Q: What surface does the binder cover on this ferritin-like domain-containing protein from a Nocardioidaceae bacterium?

Target: MEAGELDVVERALAIEHEAVYAYGVVGGVLDPGTAEAGRALDGYEAHRARRDRLEDVVQELGSEPTPAEPGYVLPAPVTDVDSAARLARRVEDRSAVAYAQLVGSSVGDVRAVAVDWLTDAATRGLSWGASPTAFPGLRPVTS

Starting binder: MEKYKKIIEETDADTLASVADLLSKEFPDKIDKEKLIEIYKAVLKVLLEKLIEDEEFREKLKKAGSEYKFVIKNSPKAKEIVKKLKEA

Modelled complex:
Amino acid sequence: MEAGELDVVERALAIEHEAVYAYGVVGGVLDPGTAEAGRALDGYEAHRARRDRLEDVVQELGSEPTPAEPGYVLPAPVTDVDSAARLARRVEDRSAVAYAQLVGSSVGDVRAVAVDWLTDAATRGLSWGASPTAFPGLRPVTS
Amino acid sequence: MEKYKKIIEETDADTLASVADLLSKEFPDKIDKEKLIEIYKAVLKVLLEKLIEDEEFREKLKKAGSEYKFVIKNSPKAKEIVKKLKEA
Repeated sequence: MEAGELDVVERALAIEHEAVYAYGVVGGVLDPGTAEAGRALDGYEAHRARRDRLEDVVQELGSEPTPAEPGYVLPAPVTDVDSAARLARRVEDRSAVAYAQLVGSSVGDVRAVAVDWLTDAATRGLSWGASPTAFPGLRPVTS
Repeated sequence: MEKYKKIIEETDADTLASVADLLSKEFPDKIDKEKLIEIYKAVLKVLLEKLIEDEEFREKLKKAGSEYKFVIKNSPKAKEIVKKLKEA
């Protein structure tokens, strides 16, 4: 069964709720004034802005946006720069997957916004040490 | 207007995919090279915009997150384009 535009927008919104939470955790373990702390703040603000925009898109499609959960279970402890970078890379990878799905499932202004956010997720992930790829959000077959 | 953006816009999608692949292999840990990251981002965006007109590619996007085989076609001019982009 193929997901409709609203369903894919809600998946992206759920991912952004997780991202906002995750970036709060990332920022919380980094020393103020470092380049990494500034990068975390930039990521936090970007994901908040996307969350807000996606909530507007849900309303424009005639539905009520699903709110964030009170908290989320992290896949691993976040205690230092390296574990923070790993969480940030995971967030950006999951965002890229969600926006690839949205690009494929939308048209017009929503698609244009999703294109921008997909490429932003890819390059933001790169700033946290992700490997570059020609096709962000799509996964090659592993051998 | 930055010269590299015009080069990217004028380059076909198969070549841009090869360019993105070459850039990814050239700079695996070079996240601090701001200009090269901006070029890479611009390549990705234009590549995506060109490919999205293809229904087969749109179907791949809808299934993002699943593993599947990519084929990046060889483009004999990709190395020349990378050189031009770096010089712009």

A: It covers a helical face and the extended loop near the target's C-terminus. All structures and effects here are computed predictions, plausible but never measured. Residues numbered above 88 are the target's; the rest are the binder's unless stated.

Q: L51, in helix 3, rests against F135. Would L51P be worth keeping?

A: No, predicted binding declines. Proline loses that contact and, lacking a backbone NH, probably disturbs the helix.

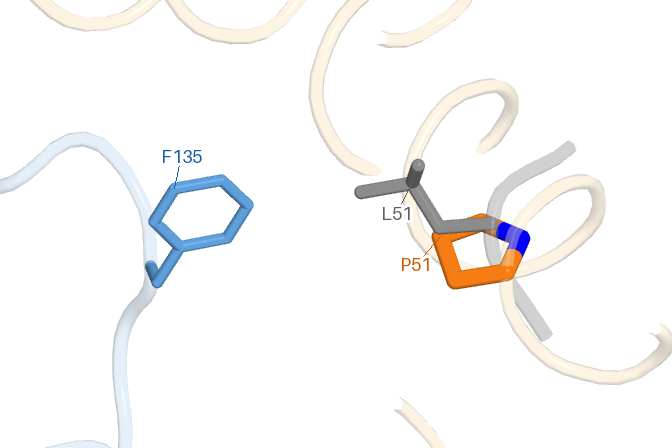
L51P near target F135, with the old side chain gray, the new one orange and target residues blue. Each close-up shows one of several predicted models, with close polar atoms joined by dashes; the description keeps to bonds found in a majority of the models.

Q: F57 in helix 4 touches F135 and L138, loop residue E67 touches V141, and loop residue F27 has no lasting partner. Could F27V, F57Q and E67D tighten the hold?

A: No, the modelled hold is looser. None of the new residues keeps a contact. Polar glutamine probably suits that hydrophobic patch poorly, though the changes aren't separated.

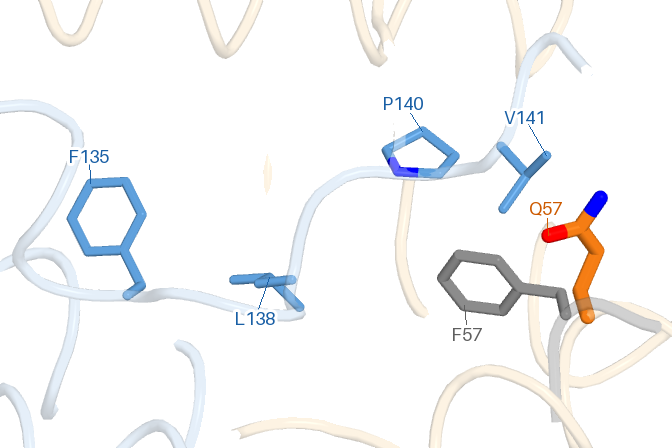
F57Q with target F135, L138, P140 and V141.

Q: Loop residue S66 grazes R139. How would a mutant with only S66A compare?

A: Its predicted affinity is higher, so it becomes the parent sequence. A66 forms a backbone hydrogen bond with R139, and E67 gains a salt bridge to that arginine. Alanine may help the two loops align.

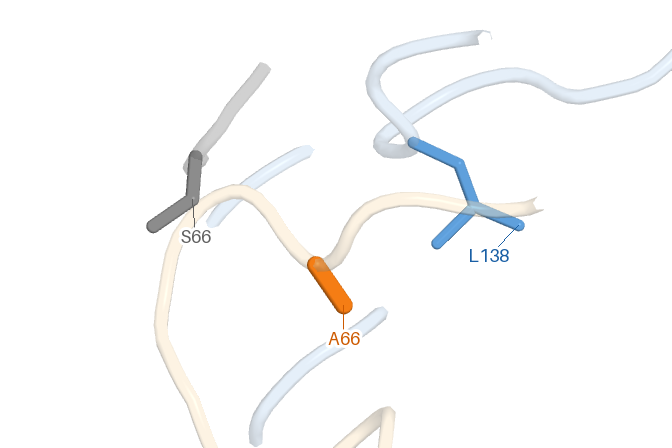
S66A near target L138, with the old binder overlaid on the new pose.

Q: In helix 3, L48 touches V115 and L118, and I52 touches V103 and R111. Are L48I and I52P worth adopting?

A: No, predicted binding falls sharply. I48 adds V103 and F135, but P52 only brushes the old partners. Helix disruption by proline may outweigh the added packing.

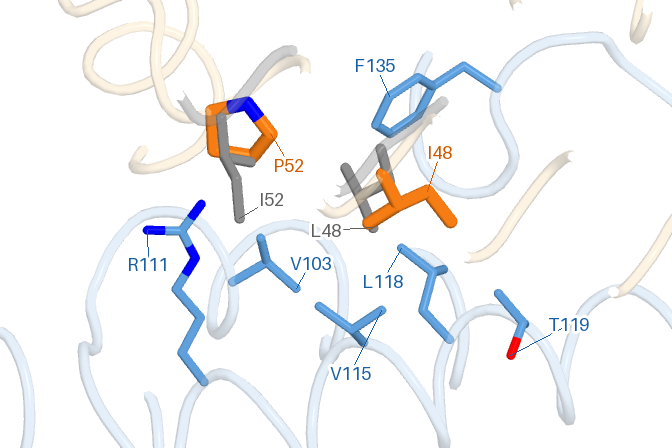
L48I and I52P with target V103, R111, V115, L118 and F135.

Q: S24 in helix 2 touches P132. Y40 in helix 3 touches T123 and L126 and hydrogen-bonds to the T133 backbone. Loop residue A64 skims Q101. Could S24G, Y40L and A64S strengthen the grip?

A: Yes, the computed grip is tighter, and all three enter the parent sequence. G24 and S64 make only glancing contacts, L40 keeps just T123, and F27 gains S127. Smaller side chains may let the binder settle differently, but the contacts don't clearly explain the gain.

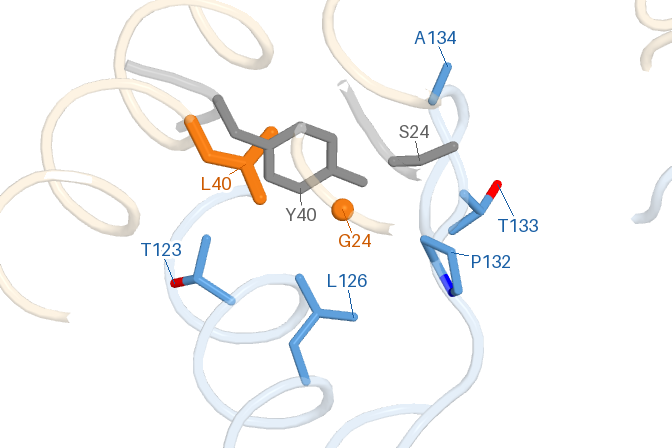
Y40L and S24G with target T123, L126, P132 and T133.

Q: G24 now grazes L126 and P132. What would G24V alone do to affinity?

A: Predicted affinity is lower. Valine reaches P132 and T133, while L47 loses A134, so the added bulk may shift neighbouring packing.

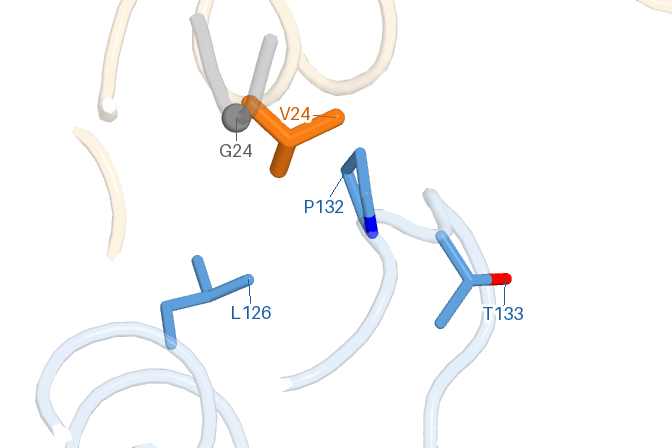
G24V with target L126, P132 and T133.

Q: L40 touches T123, I52 touches V103, and loop residue F70 touches F135. Would L40Y, I52P and F70K be worth keeping?

A: No, modelled binding is much weaker. Tyrosine restores its hydrogen bond, but the pose shifts, P52 and K70 lose those hydrophobic partners, and K41's salt bridge to D120 breaks. The recurring proline is suspect, though never tested alone.

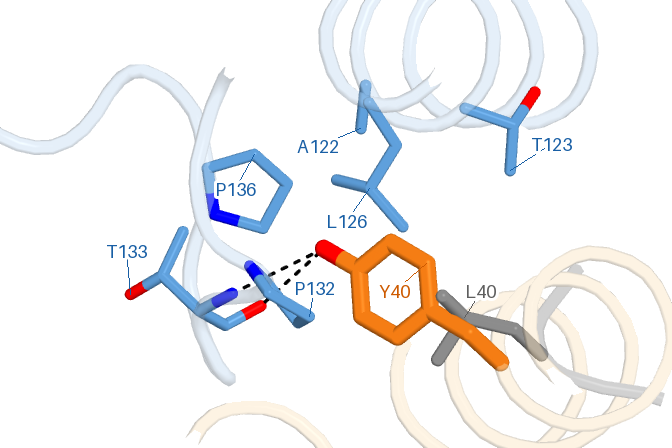
L40Y with target A122, T123, L126, P132 and T133.

Q: In helix 3, L44 meets T119 and A134, and L51 meets F135. Could L44K and L51F give a firmer hold?

A: No, the expected hold is far looser. F51 retains F135, while K44 trades its packing for a hydrogen bond to the T133 backbone. Partly burying a charge there is plausibly costly.

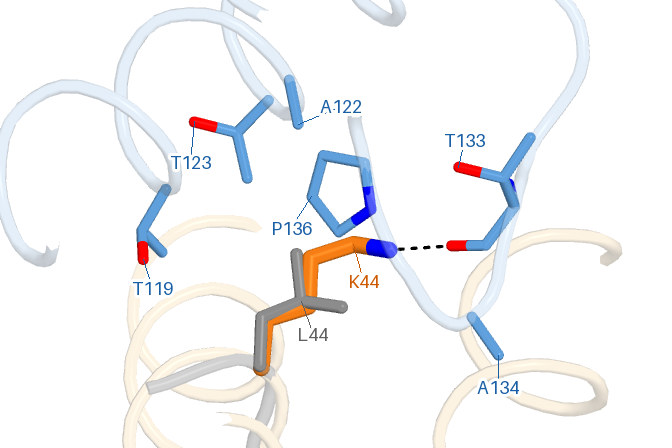
L44K with target T119, T133, A134 and P136.

Q: G24 brushes L126 and P132, F27 lies against L126 and S127, and S64 skims Q101. Imagine G24Y, F27G and S64Y together: how does affinity compare?

A: It is predicted to be much lower. Y24 reaches L126, P132 and T133, but G27 and Y64 have no stable partners. The new ring may not compensate for removing F27's.

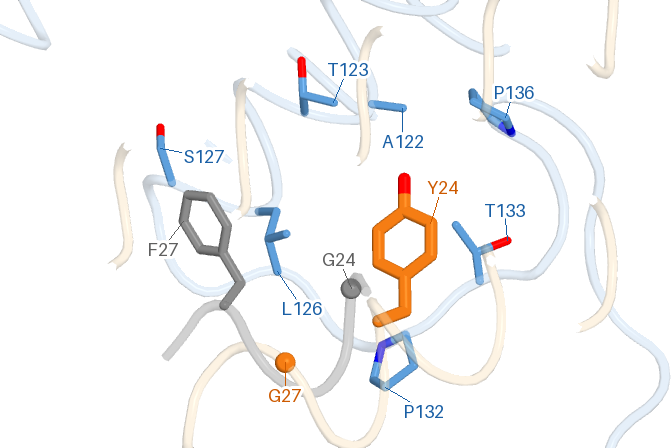
G24Y and F27G with target L126, S127, P132 and T133.

Q: R58 in helix 4 sits near the like-charged R111, and A66 bonds to the R139 backbone. Are R58Q and A66T worth adopting?

A: No, computed binding declines. Q58 removes the like-charge pairing and T66 keeps the backbone bond, so the contacts leave this unexplained.

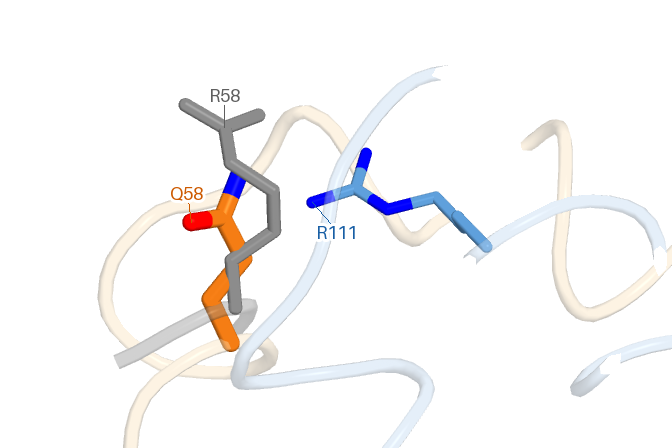
R58Q beside target R111.

Q: K41 in helix 3 touches T123 and forms a salt bridge with D120, while R58 still faces R111. Could K41T and R58H tighten the hold?

A: No, it loosens greatly in the prediction. H58 hydrogen-bonds to R111 and the G104 backbone, but T41 loses the bridge, and F27 and L40 lose their packing. Those losses probably dominate.

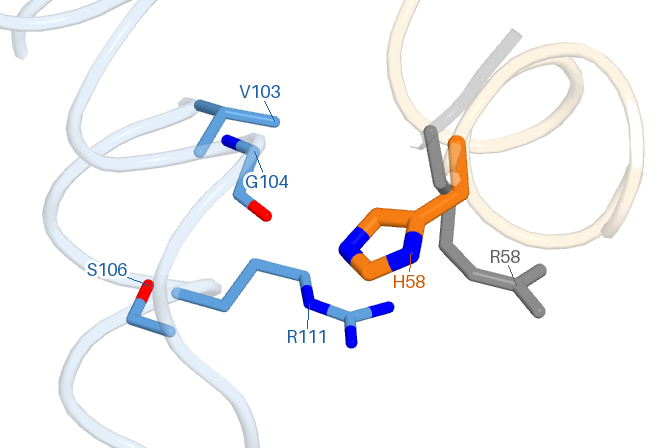
R58H with target V103, G104, S106 and R111.

Q: F27 touches L126 and S127, E59 in helix 4 lies near the target's like-charged E2, and loop residue K69 grazes V141 and S143. How would F27N, E59H and K69I compare?

A: Predicted affinity is far lower. I69 settles against V141, but N27 and H59 have no persistent contacts. Losing F27's nonpolar ring is again a possible cause.

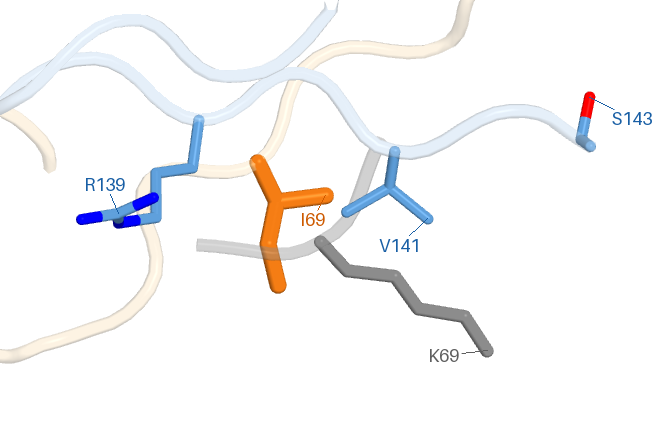
K69I with target R139, V141 and S143.

Q: Loop residue D54 has no regular contact with the target. Would D54V be worth keeping?

A: Not especially; predicted binding hardly moves, so the parent sequence stands. Valine also stays clear of the target, which likely explains it.

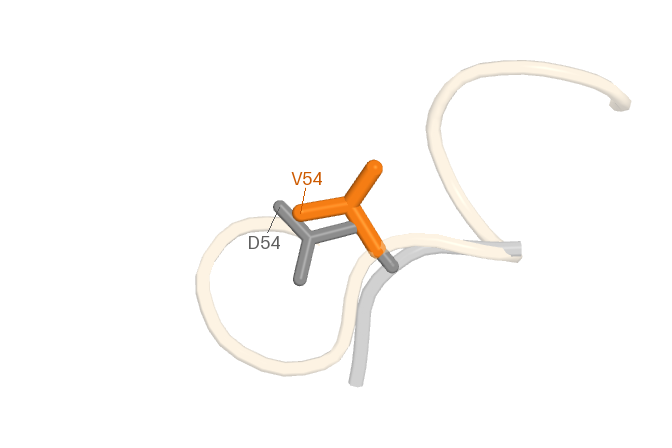
D54V, with no target residue close enough to draw.

Q: L40 rests on T123. Could L40G improve the grip?

A: No, the modelled grip is looser. Glycine scarcely reaches T123, and F27 loses S127. Removing the side chain probably costs both packing and helix stability.

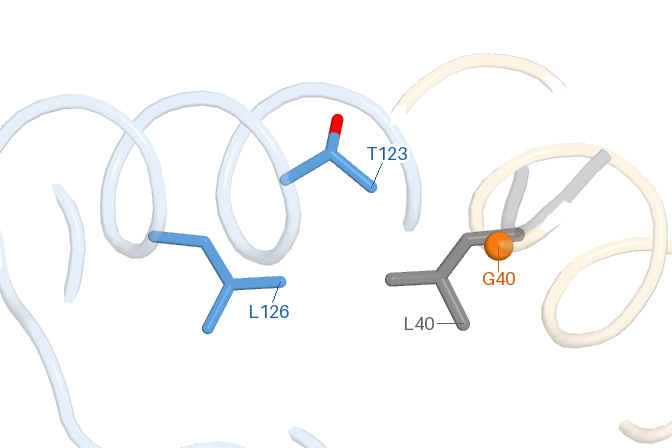
L40G with target T123 and L126.

Q: F70 touches F135. How would a version with only F70W compare?

A: Expected affinity is comparable, and F70 stays. Tryptophan keeps the same partner, suggesting either aromatic ring serves.

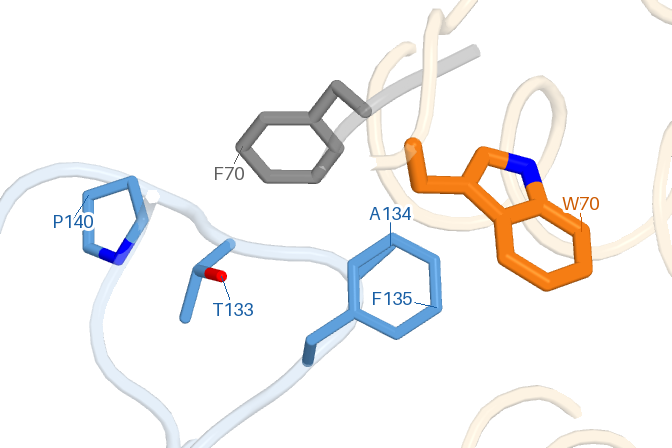
F70W with target T133, A134, F135 and P140.

Q: D21 in helix 2 has no lasting partner, and L44 touches T119 and A134. Loop residue Y68 touches F135 and L138 and makes backbone hydrogen bonds with R139 and V141. Are D21A, L44F and Y68K worth adopting?

A: No, predicted binding drops steeply. A21 grazes P132, F44 swaps A134 for A122 and P136, and K68 loses the backbone bonds and nearly all the packing. Loosening of that loop pairing is a likely contributor.

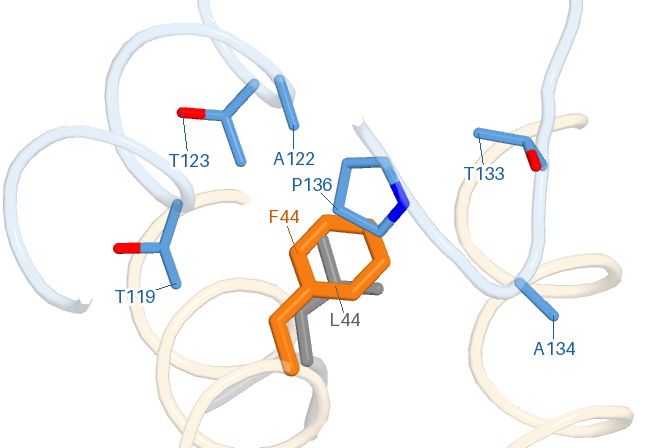
L44F with target T119, A122, A134 and P136.

Q: D21 remains unpartnered, and G24 brushes L126 and P132. Could D21E with G24V give a tighter hold?

A: Yes, the computed hold is tighter, making this the parent sequence. E21 reaches A134, V24 meets P132 and T133, and K33 and L36 gain L126. Since G24V alone lowered predicted affinity, D21E makes the difference in this pairing, perhaps because the longer side chain helps seat helix 2 against the target loop.

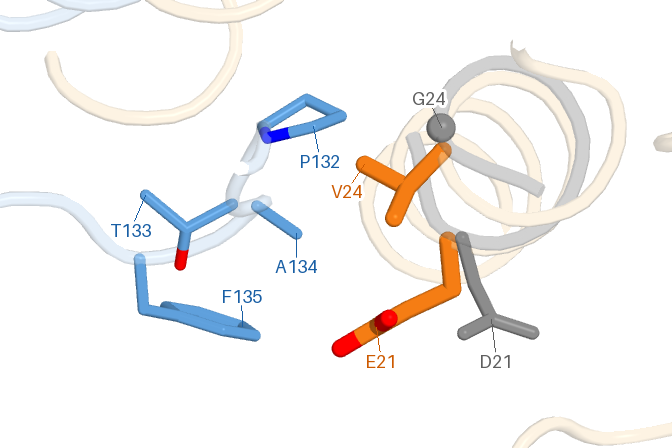
G24V and D21E with target P132, T133, A134 and F135, the old binder overlaid on the new pose.

Q: Which design is best overall?

A: That mutant, carrying D21E, S24V, Y40L, A64S and S66A relative to the start. It is predicted to bind far better, with a confidently modelled interface.

Its sequence: MEKYKKIIEETDADTLASVAELLVKEFPDKIDKEKLIEILKAVLKVLLEKLIEDEEFREKLKKSGAEYKFVIKNSPKAKEIVKKLKEA

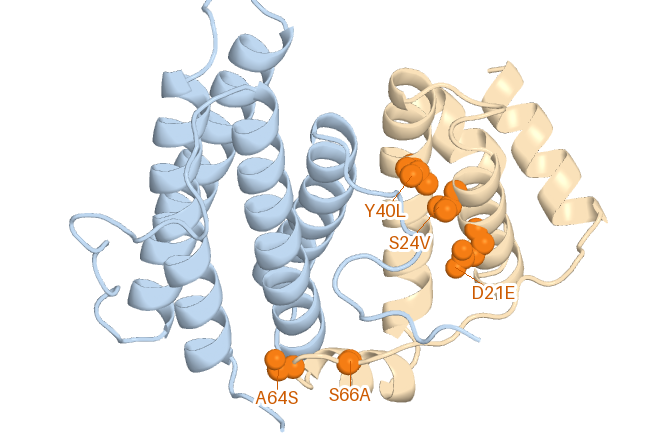
The final complex, with the target pale blue, the binder pale orange and side chains differing from the start as orange spheres.

Q: What does this target want from a binder?

A: The predictions favor hydrophobic coverage of the target's helices and loop: L44 against A134 and P136, L48 against V115 and L118, L61 against V103 and L138, and L51, F57, Y68 and an aromatic at 70 around F135 and L138. They also favor backbone pairing of A66 and Y68 with the R139 to V141 stretch.

Near L126 through A134, they favor F27, leucine over glycine at 40, and V24 accompanied by E21. K45 supplies a salt bridge to D116.

They disfavor proline in helix 3 and, less certainly because the changes came in groups, polar replacements at 27, 44, 57, 68 and 70. Mutants that remove a like-charge pairing or add contacts can still be predicted to bind less well, so each change needs judging alongside its neighbours.